Scientist: The target is a bacterial protein called Group-specific protein: MEYVYHMVPEKLKGEYLIPLNELKRLYPSLYGDYIQKYKDHPQRENLLTRKIPKLECLWNDVVHFLPLHPYEIYKALLEIGVNIHTNKLFYKIPISALKGQCMAIYKYSKHNWGEPNSELKECEIEFINFNEYKELKQLNTYTREYYRDEYKNGRRFGMFHLIPHVLVKGKVEVKHIEIINWSIDPVTD

The starting minibinder is: GIKIIFSFPMGDMDVGDDDDMDFIYTMLFLLTQLPEDSPLFRALFRAFDEALDNPDLKEKMSRIMDEFFERNPDPTEDQLRALMERLIREAQ

Predicted complex (target, then binder):
């Protein structure tokens, strides 16, 4: 069985994951006020209008999943010496639970590995179905080097930088999905 | 109410922003339990907005929410309303 992962609030269990842009439809006042705060983060303004090729929708119109067990990120940050929380929760979603939904993988192209948030190219998006999906087994070398460089230079940096995304149209039910802690080694059966 | 988690794109999360994201997820959950035109919504949103710029207030509100959800993993509407009123008082 292959899995995708998504962060969850530590003590709050949800029933559905929905794309951020659904906030605009459901709670337009809250969206208007909140999106101003969202834009204050560097480069997020460009994300509001960022189009996803092939899916023909916006970056914030899809649910983004991590295709790597989050322990691999935790372990890499810990080995570098970054001060990180040991308690961070993720939904562990079997890919079969997404059967019937439109799915794609966003792959960072080689020339984008140093320039994140650039305009997406068609070659970076690939439609997938649930039975073709394979989760990544380890954190790639470029992400590890990125962490070391940013930490060494005292800069803030993205923990998911240069990791592919699994993109899913529509909402995803998570009411009965297993929740894991990223600090727990998944090596056991 | 239906418990909705708004999904933020992964590329937006810096190391060290995870406490902020947990706070944001939880506050958006609480706000979405209320009508947008209610006085309680506006008071709670004001508390949320102030906490985003005030680390001490954010930390206090986070502790209150952590304690509440630990004791009440499936809270009733009345319990959620009591939590919201407490958060508003702490922000004053």
């Amino acid at each position: 069985m292959e899995y995708v992962y998504h962060m969850v609030p530590e003590k709050l269990k949800g029933e559905y994951l929905i794309p951020l842009n659904e906030l605009k439809r459901l709670y337009p006042s809250l969206y208007g006020d909140y999106i101003q705060k969202y834009k204050d983060h560097p480069q997020r303004e460009n994300l509001l209008t960022r189009k996803i090729p092939k899916l023909e929708c916006l970056w914030n119109d899809v649910v983004h999943f991590l295709p790597l067990h989050p322990y691999e990120i935790y372990k890499a940050l810990l080995e570098i010496g970054v001060n990180i929380h040991t308690n961070k929760l993720f939904y562990k979603i079997p890919i079969s639970a997404l059967k019937g939904q439109c799915m794609a993988i966003y792959k960072y192209s080689k020339h984008n590995w140093g320039e994140p948030n650039s305009e997406l190219k068609e070659c970076e998006i690939e439609f997938i179905n649930f039975n073709e999906y394979k989760e990544l087994k380890q954190l790639n070398t470029y992400t590890r080097e990125y962490y070391r460089d940013e930490y060494k230079n005292g800069r803030r940096f993205g923990m998911f930088h240069l990791i592919p995304h699994v993109l899913v149209k529509g909402k995803v039910e998570v009411k009965h999905i297993e929740i894991i802690n990223w600090s727990i080694d998944p090596v056991t059966d | 109410g239906i418990k909705i988690i708004f999904s933020f794109p992964m590329g937006d999360m810096d190391v060290g922003d995870d406490d902020d994201m947990d706070f944001i997820y939880t506050m958006l959950f609480l706000l979405t339990q209320l009508p947008e035109d209610s006085p309680l919504f506006r008071a709670l949103f004001r508390a949320f907005d102030e906490a985003l710029d005030n680390p001490d207030l954010k930390e206090k509100m986070s502790r209150i929410m952590d304690e509440f959800f630990e004791r009440n993993p499936d809270p009733t509407e009345d319990q959620l309303r009591a939590l919201m009123e407490r958060l508003i008082r702490e922000a004053q």

All structures and binding effects here are computed predictions, not laboratory measurements.

Binder S7 hydrogen-bonds to target H6 and sits against V63, T32 touches target Y27, and D49 forms a salt bridge with target K37. Should I expect S7L, T32V and D49Q to boost binding?

Colleague: No, expect a steep decline, with no reliable bound structure. Leucine may crowd the small serine's site, though any of these mutations could be responsible.

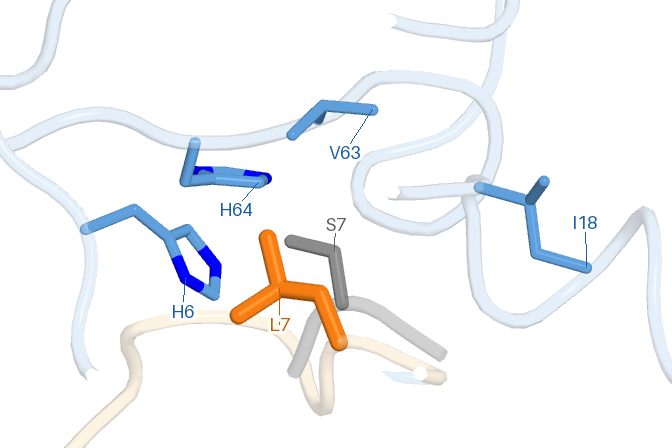
S7L near target H6, I18, V63 and H64, with the old side chain gray, the new orange and target residues blue. These views use one predicted model apiece and draw its polar contacts as dashes; the discussion ignores those that don't recur across predictions.

Scientist: Binder F8 contacts target L20, Y34 and Y38, D22 hydrogen-bonds to target E10's backbone, and T32 meets target Y27. Is the F8A/D22Y/T32M variant predicted to bind more strongly?

Colleague: No, more weakly. Y22 and M32 stay against their target partners, but A8 only grazes target H6 and Y34. Losing the aromatic ring plausibly leaves a gap.

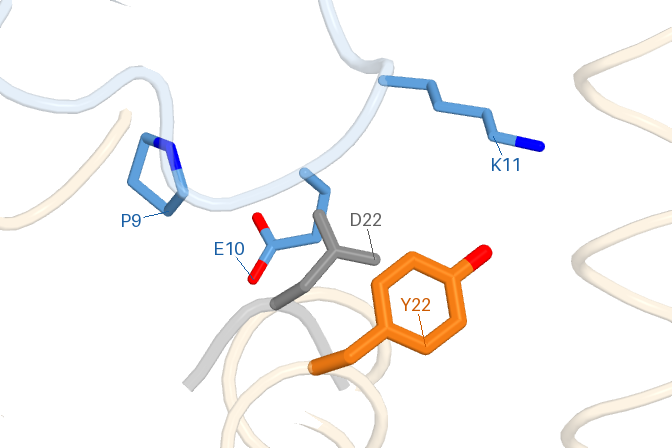
D22Y near target P9, E10 and K11.

Scientist: Binder G11 brushes target H165, D22 bonds to target E10, and F45 covers target L30 and D33. Is G11E/D22E/F45L predicted to be stronger than the baseline, still our starting design?

Colleague: Yes, stronger, and it becomes the baseline. E11 lies against target L47 and hydrogen-bonds to W59, E22 reaches target P9, and L45 keeps only target D33. The glutamates' reach may help, though this step cannot apportion credit.

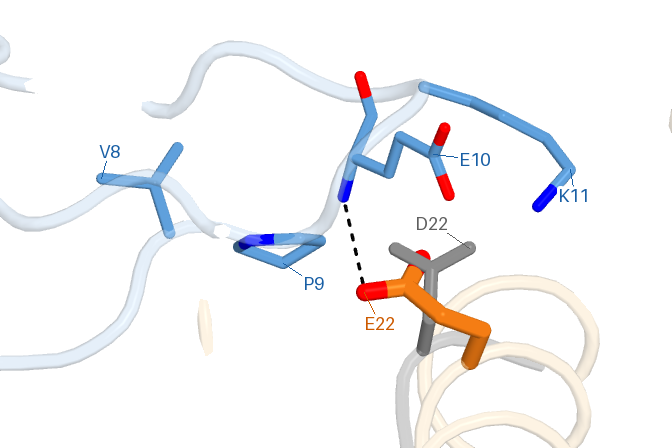
D22E near target V8, P9, E10 and K11.

Scientist: Binder K3 pairs with the target backbone at E15 and Y16, F8 touches target L20 and Y34, and D12 hydrogen-bonds to target Y38. Should I expect K3L, F8R and D12E to help?

Colleague: No, expect a large drop. L3 loses the bond to target Y16, and R8 makes little contact, although E12 bonds to target Y34 and Y38. Charged arginine probably suits this hydrophobic patch poorly.

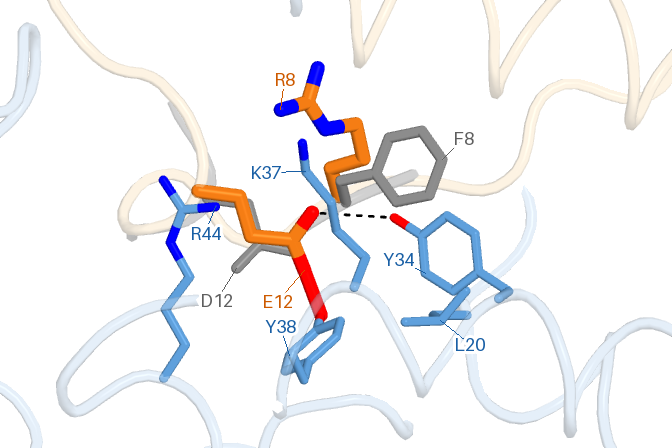
D12E and F8R near target L20, Y34, Y38 and R44.

Scientist: Binder K3 has that backbone pairing, E11 touches target L47 and W59, and F48 has no steady partner. Is K3L/E11D/F48L a stronger binder in the predictions?

Colleague: No, far weaker. L3 keeps target G14 but loses the pairing, while D11 trades its position's former contacts for a hydrogen bond to target Y108. L48 stays unengaged. Either loss could matter.

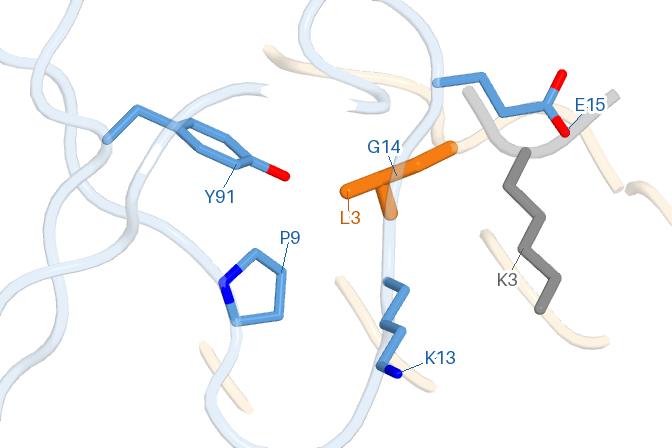
K3L near target K13, G14 and E15.

Scientist: Binder D12 bonds to target Y38, while I24 and L31 touch target Y34 and L30, respectively. Is D12P/I24V/L31Q predicted to beat the baseline?

Colleague: No, it is weaker. V24 and Q31 keep those partners, and P12 rests against target R44 and L47. Proline's side chain cannot hydrogen-bond, which may contribute.

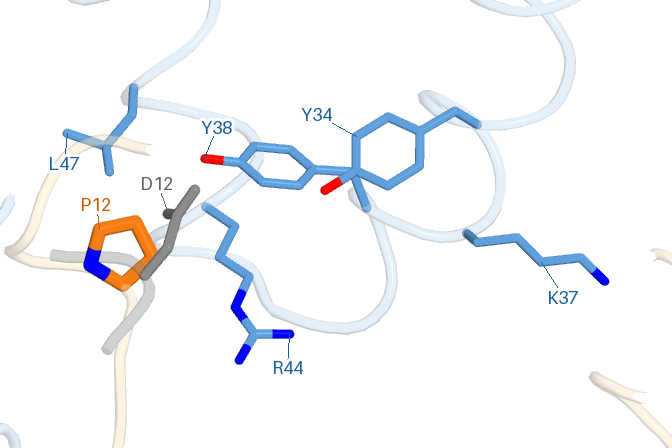
D12P near target Y38, R44 and L47.

Scientist: Binder F6 touches target I18 and L23, E22 meets target P9 and E10, and D66 forms a salt bridge with target K11. Should I expect a boost from F6Y, E22Y and D66W?

Colleague: No, expect a decline. Y6 exchanges target I18 for target E22, Y22 loses target P9, and W66 touches target K11 without the charge pairing. Each is a plausible cost.

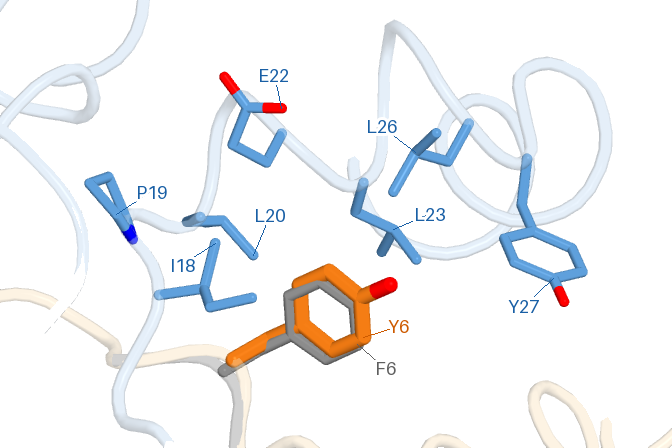
F6Y near target I18, E22 and L23.

Scientist: Binder E22 lies against target P9 and E10. Is the single reversal, E22D, predicted to bind more strongly?

Colleague: No, more weakly. D22 gains a salt bridge with target K11 but loses target P9. Since the charge is unchanged, glutamate's extra length seems to matter.

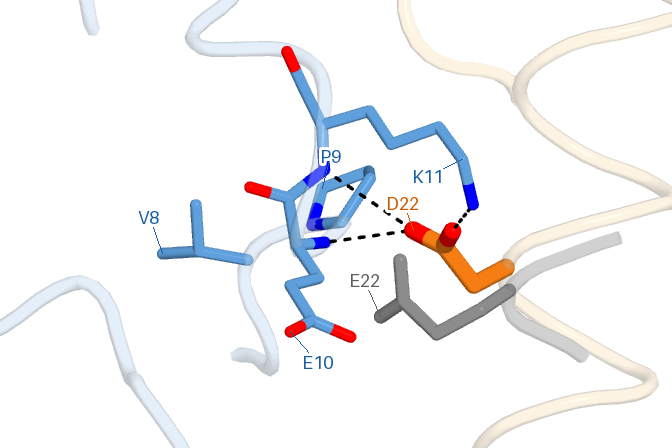
E22D near target P9, E10 and K11.

Scientist: Binder F6 sits on target I18 and L23. Is F6Y alone predicted to be stronger than the baseline?

Colleague: No, weaker. Y6 keeps only target L23, and binder K3 loses its backbone bond to target Y16. The added hydroxyl appears to suit this nonpolar site poorly.

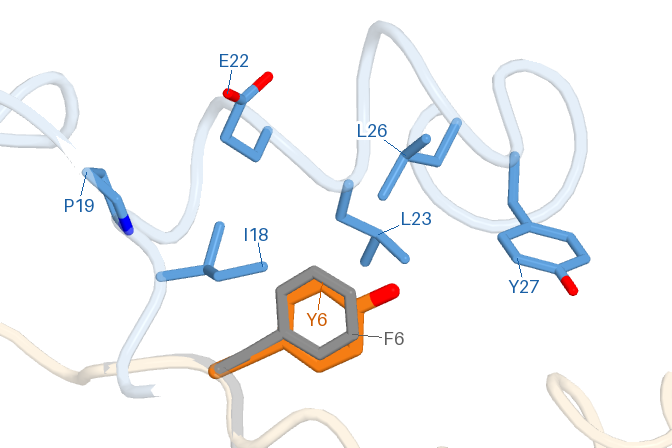
F6Y near target I18, L23 and Y27.

Scientist: Binder P9 touches target W59 and N60, D17 pairs with target R156, and F29 contacts target L12. Should I expect P9A, D17E and F29I to improve binding?

Colleague: No, expect a decline. E17 adds a salt bridge with target R44 and I29 keeps target L12, but A9 hardly reaches target N60. Proline's packing and rigidity may be missed.

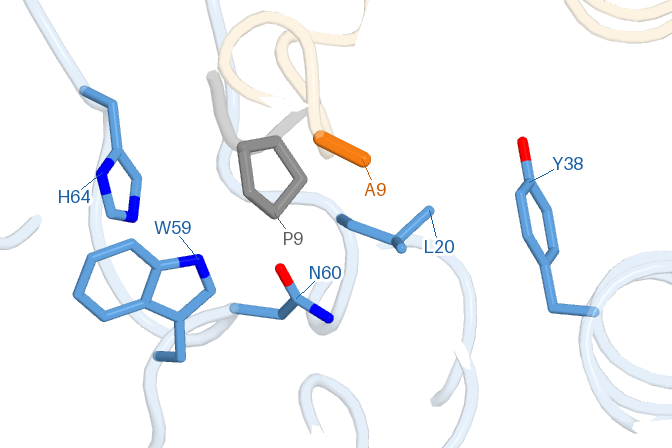
P9A near target W59, N60 and H64.

Scientist: Binder D12 bonds to target Y38, M13 lies against target M7 and F160, and T32 touches target Y27. Is D12T/M13S/T32Y a stronger binder as modelled?

Colleague: No, a weaker one. Y32 adds target L26, but T12 loses the hydrogen bond and S13 loses target M7. Serine is probably too small and polar to replace methionine, though its effect isn't isolated.

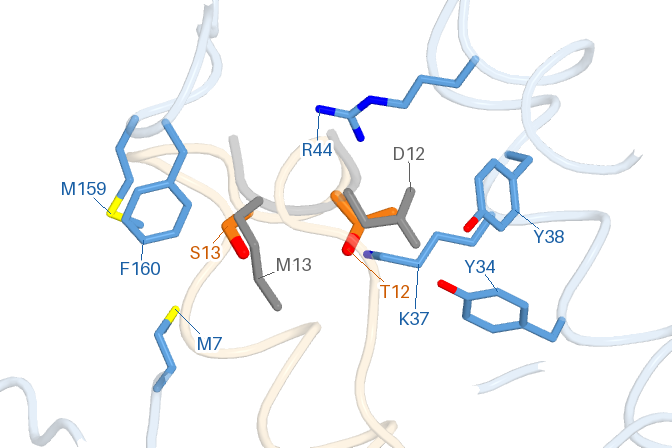
M13S and D12T near target M7, Y38 and F160.

Scientist: Binder S7 bonds to target H6, P9 touches target W59 and N60, and M21 has no lasting contact. Is S7E/P9H/M21D predicted to outdo the baseline?

Colleague: No, it is far weaker, and the binder cannot be placed reliably. With no contacts to interpret, crowding at binder positions 7 and 9 is only a guess.

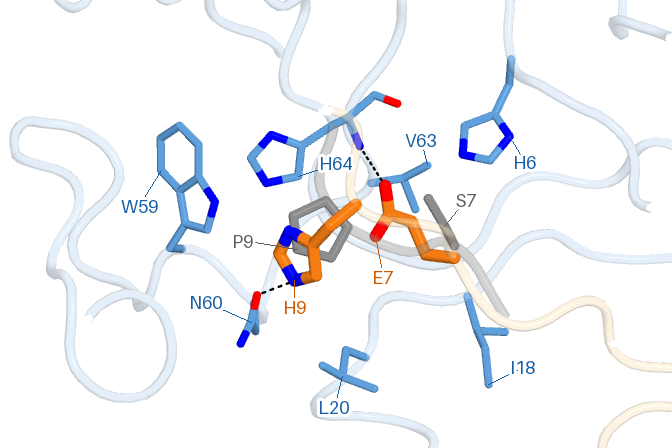
S7E and P9H near target H6, W59, N60 and V63.

Scientist: Binder M10 contacts target H64, L66, F160 and H165, F29 touches target L12, and D49 now sits near target D33. Should I expect M10L, F29Y and D49L to boost binding?

Colleague: Yes, a boost is likely, and this becomes the baseline. L10 keeps target F160 and H165, Y29 keeps target L12, and L49 rests against target D33. Relieving repulsion between the aspartates is one possible explanation.

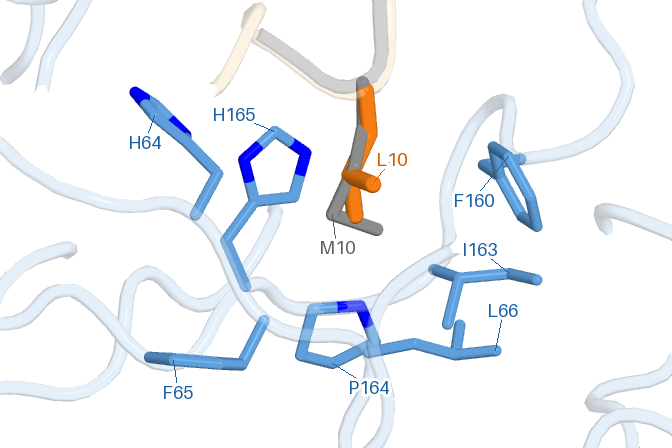
M10L near target H64, L66, F160 and H165.

Scientist: Binder P9 touches target W59, N60 and H64, D12 bonds to target Y38 and R44, and M65 skims target K11. Is P9I/D12V/M65E predicted to bind more strongly?

Colleague: No, much more weakly. E65 contacts target K11, but I9 has no steady partner, and V12 touches target R44 without the salt bridge. The loop probably loses both its fit and its polar anchoring.

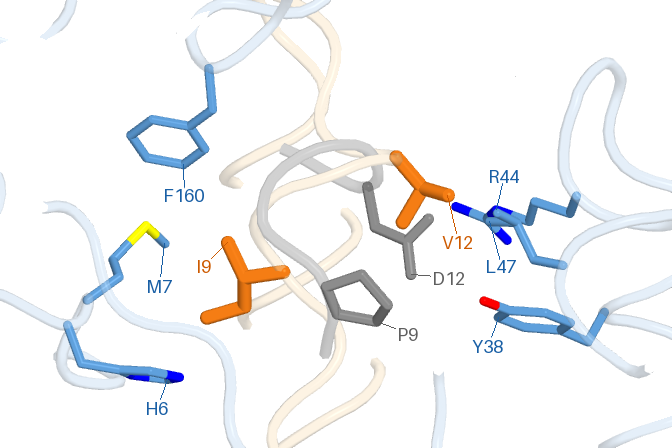
P9I and D12V near target Y38, R44 and L47, with the old binder laid onto the new pose.

Scientist: Binder F8 contacts target L20, Y34 and Y38, D12 holds target Y38 and R44, and L49 meets target D33. Is F8L/D12E/L49N predicted to be stronger than the baseline?

Colleague: No, weaker. N49 hydrogen-bonds to target D33, but L8 keeps only target Y34, and E12 touches target Y38 without the former polar bonds. The loop's losses may outweigh the gain.

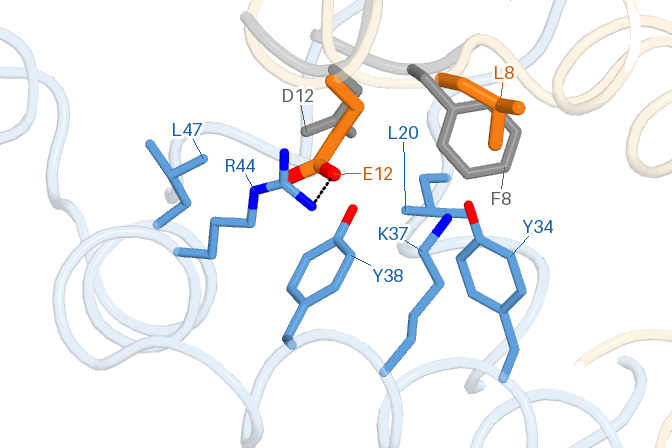
D12E and F8L near target L20, Y34, Y38 and R44.

Scientist: Binder F8 and D12 have those same partners, and L10 touches target F160 and H165. Should I expect a gain from F8L, L10M and D12E?

Colleague: No, expect a decline. M10 regains target H64 and L66, and E12 keeps the salt bridge with target R44, but L8 only grazes target L20 and Y34. Both this step and the previous one lose binder S7's backbone bond to target L20, casting suspicion on the shared F8L/D12E pair.

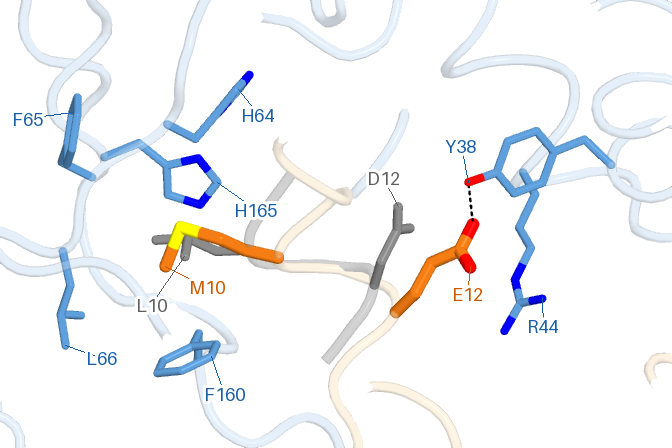
L10M and D12E near target Y38, R44, F160 and H165.

Scientist: Binder Y25, in the first helix, rests on target P9. Is the Y25I variant predicted to be a stronger binder?

Colleague: Yes, stronger, so it is kept. I25 still touches target P9, while binder K3 gains contact with target E15 and binder I5 shifts toward target L12. A smaller nonpolar side chain may fit better, but the contacts don't clearly explain the gain.

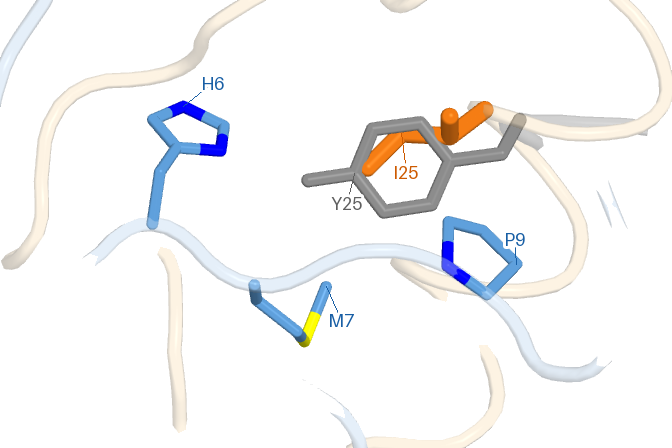
Y25I near target H6, M7 and P9.

Scientist: Which design is best overall?

Colleague: The one carrying G11E, D22E, F45L, M10L, F29Y, D49L and Y25I, predicted to bind far better than the start: GIKIIFSFPLEDMDVGDDDDMEFIITMLYLLTQLPEDSPLFRALLRAFLEALDNPDLKEKMSRIMDEFFERNPDPTEDQLRALMERLIREAQ

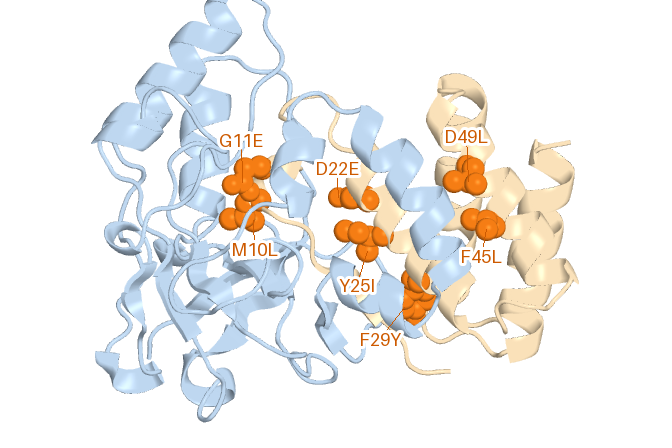
The final complex, with the target pale blue, the binder pale orange and side chains changed from the start as orange spheres.

Scientist: What does this target want from a binder?

Colleague: The predictions favor a strand paired with the target backbone from E15 to L20, carrying phenylalanine at binder position 6 and small, polar S7. In the following loop they favor aromatic F8, rigid P9, hydrophobic L10 and M13 against target F160, E11 reaching target W59, and D12 engaging target Y38 and R44. Against target P9, they prefer glutamate at binder position 22 and isoleucine at 25.

Only the preferences at binder positions 6, 22 and 25 rest on single mutations. More tentatively, the predictions argue against enlarging S7, replacing F8, P9 or D12, disturbing the backbone pairing, or placing an acid beside target D33.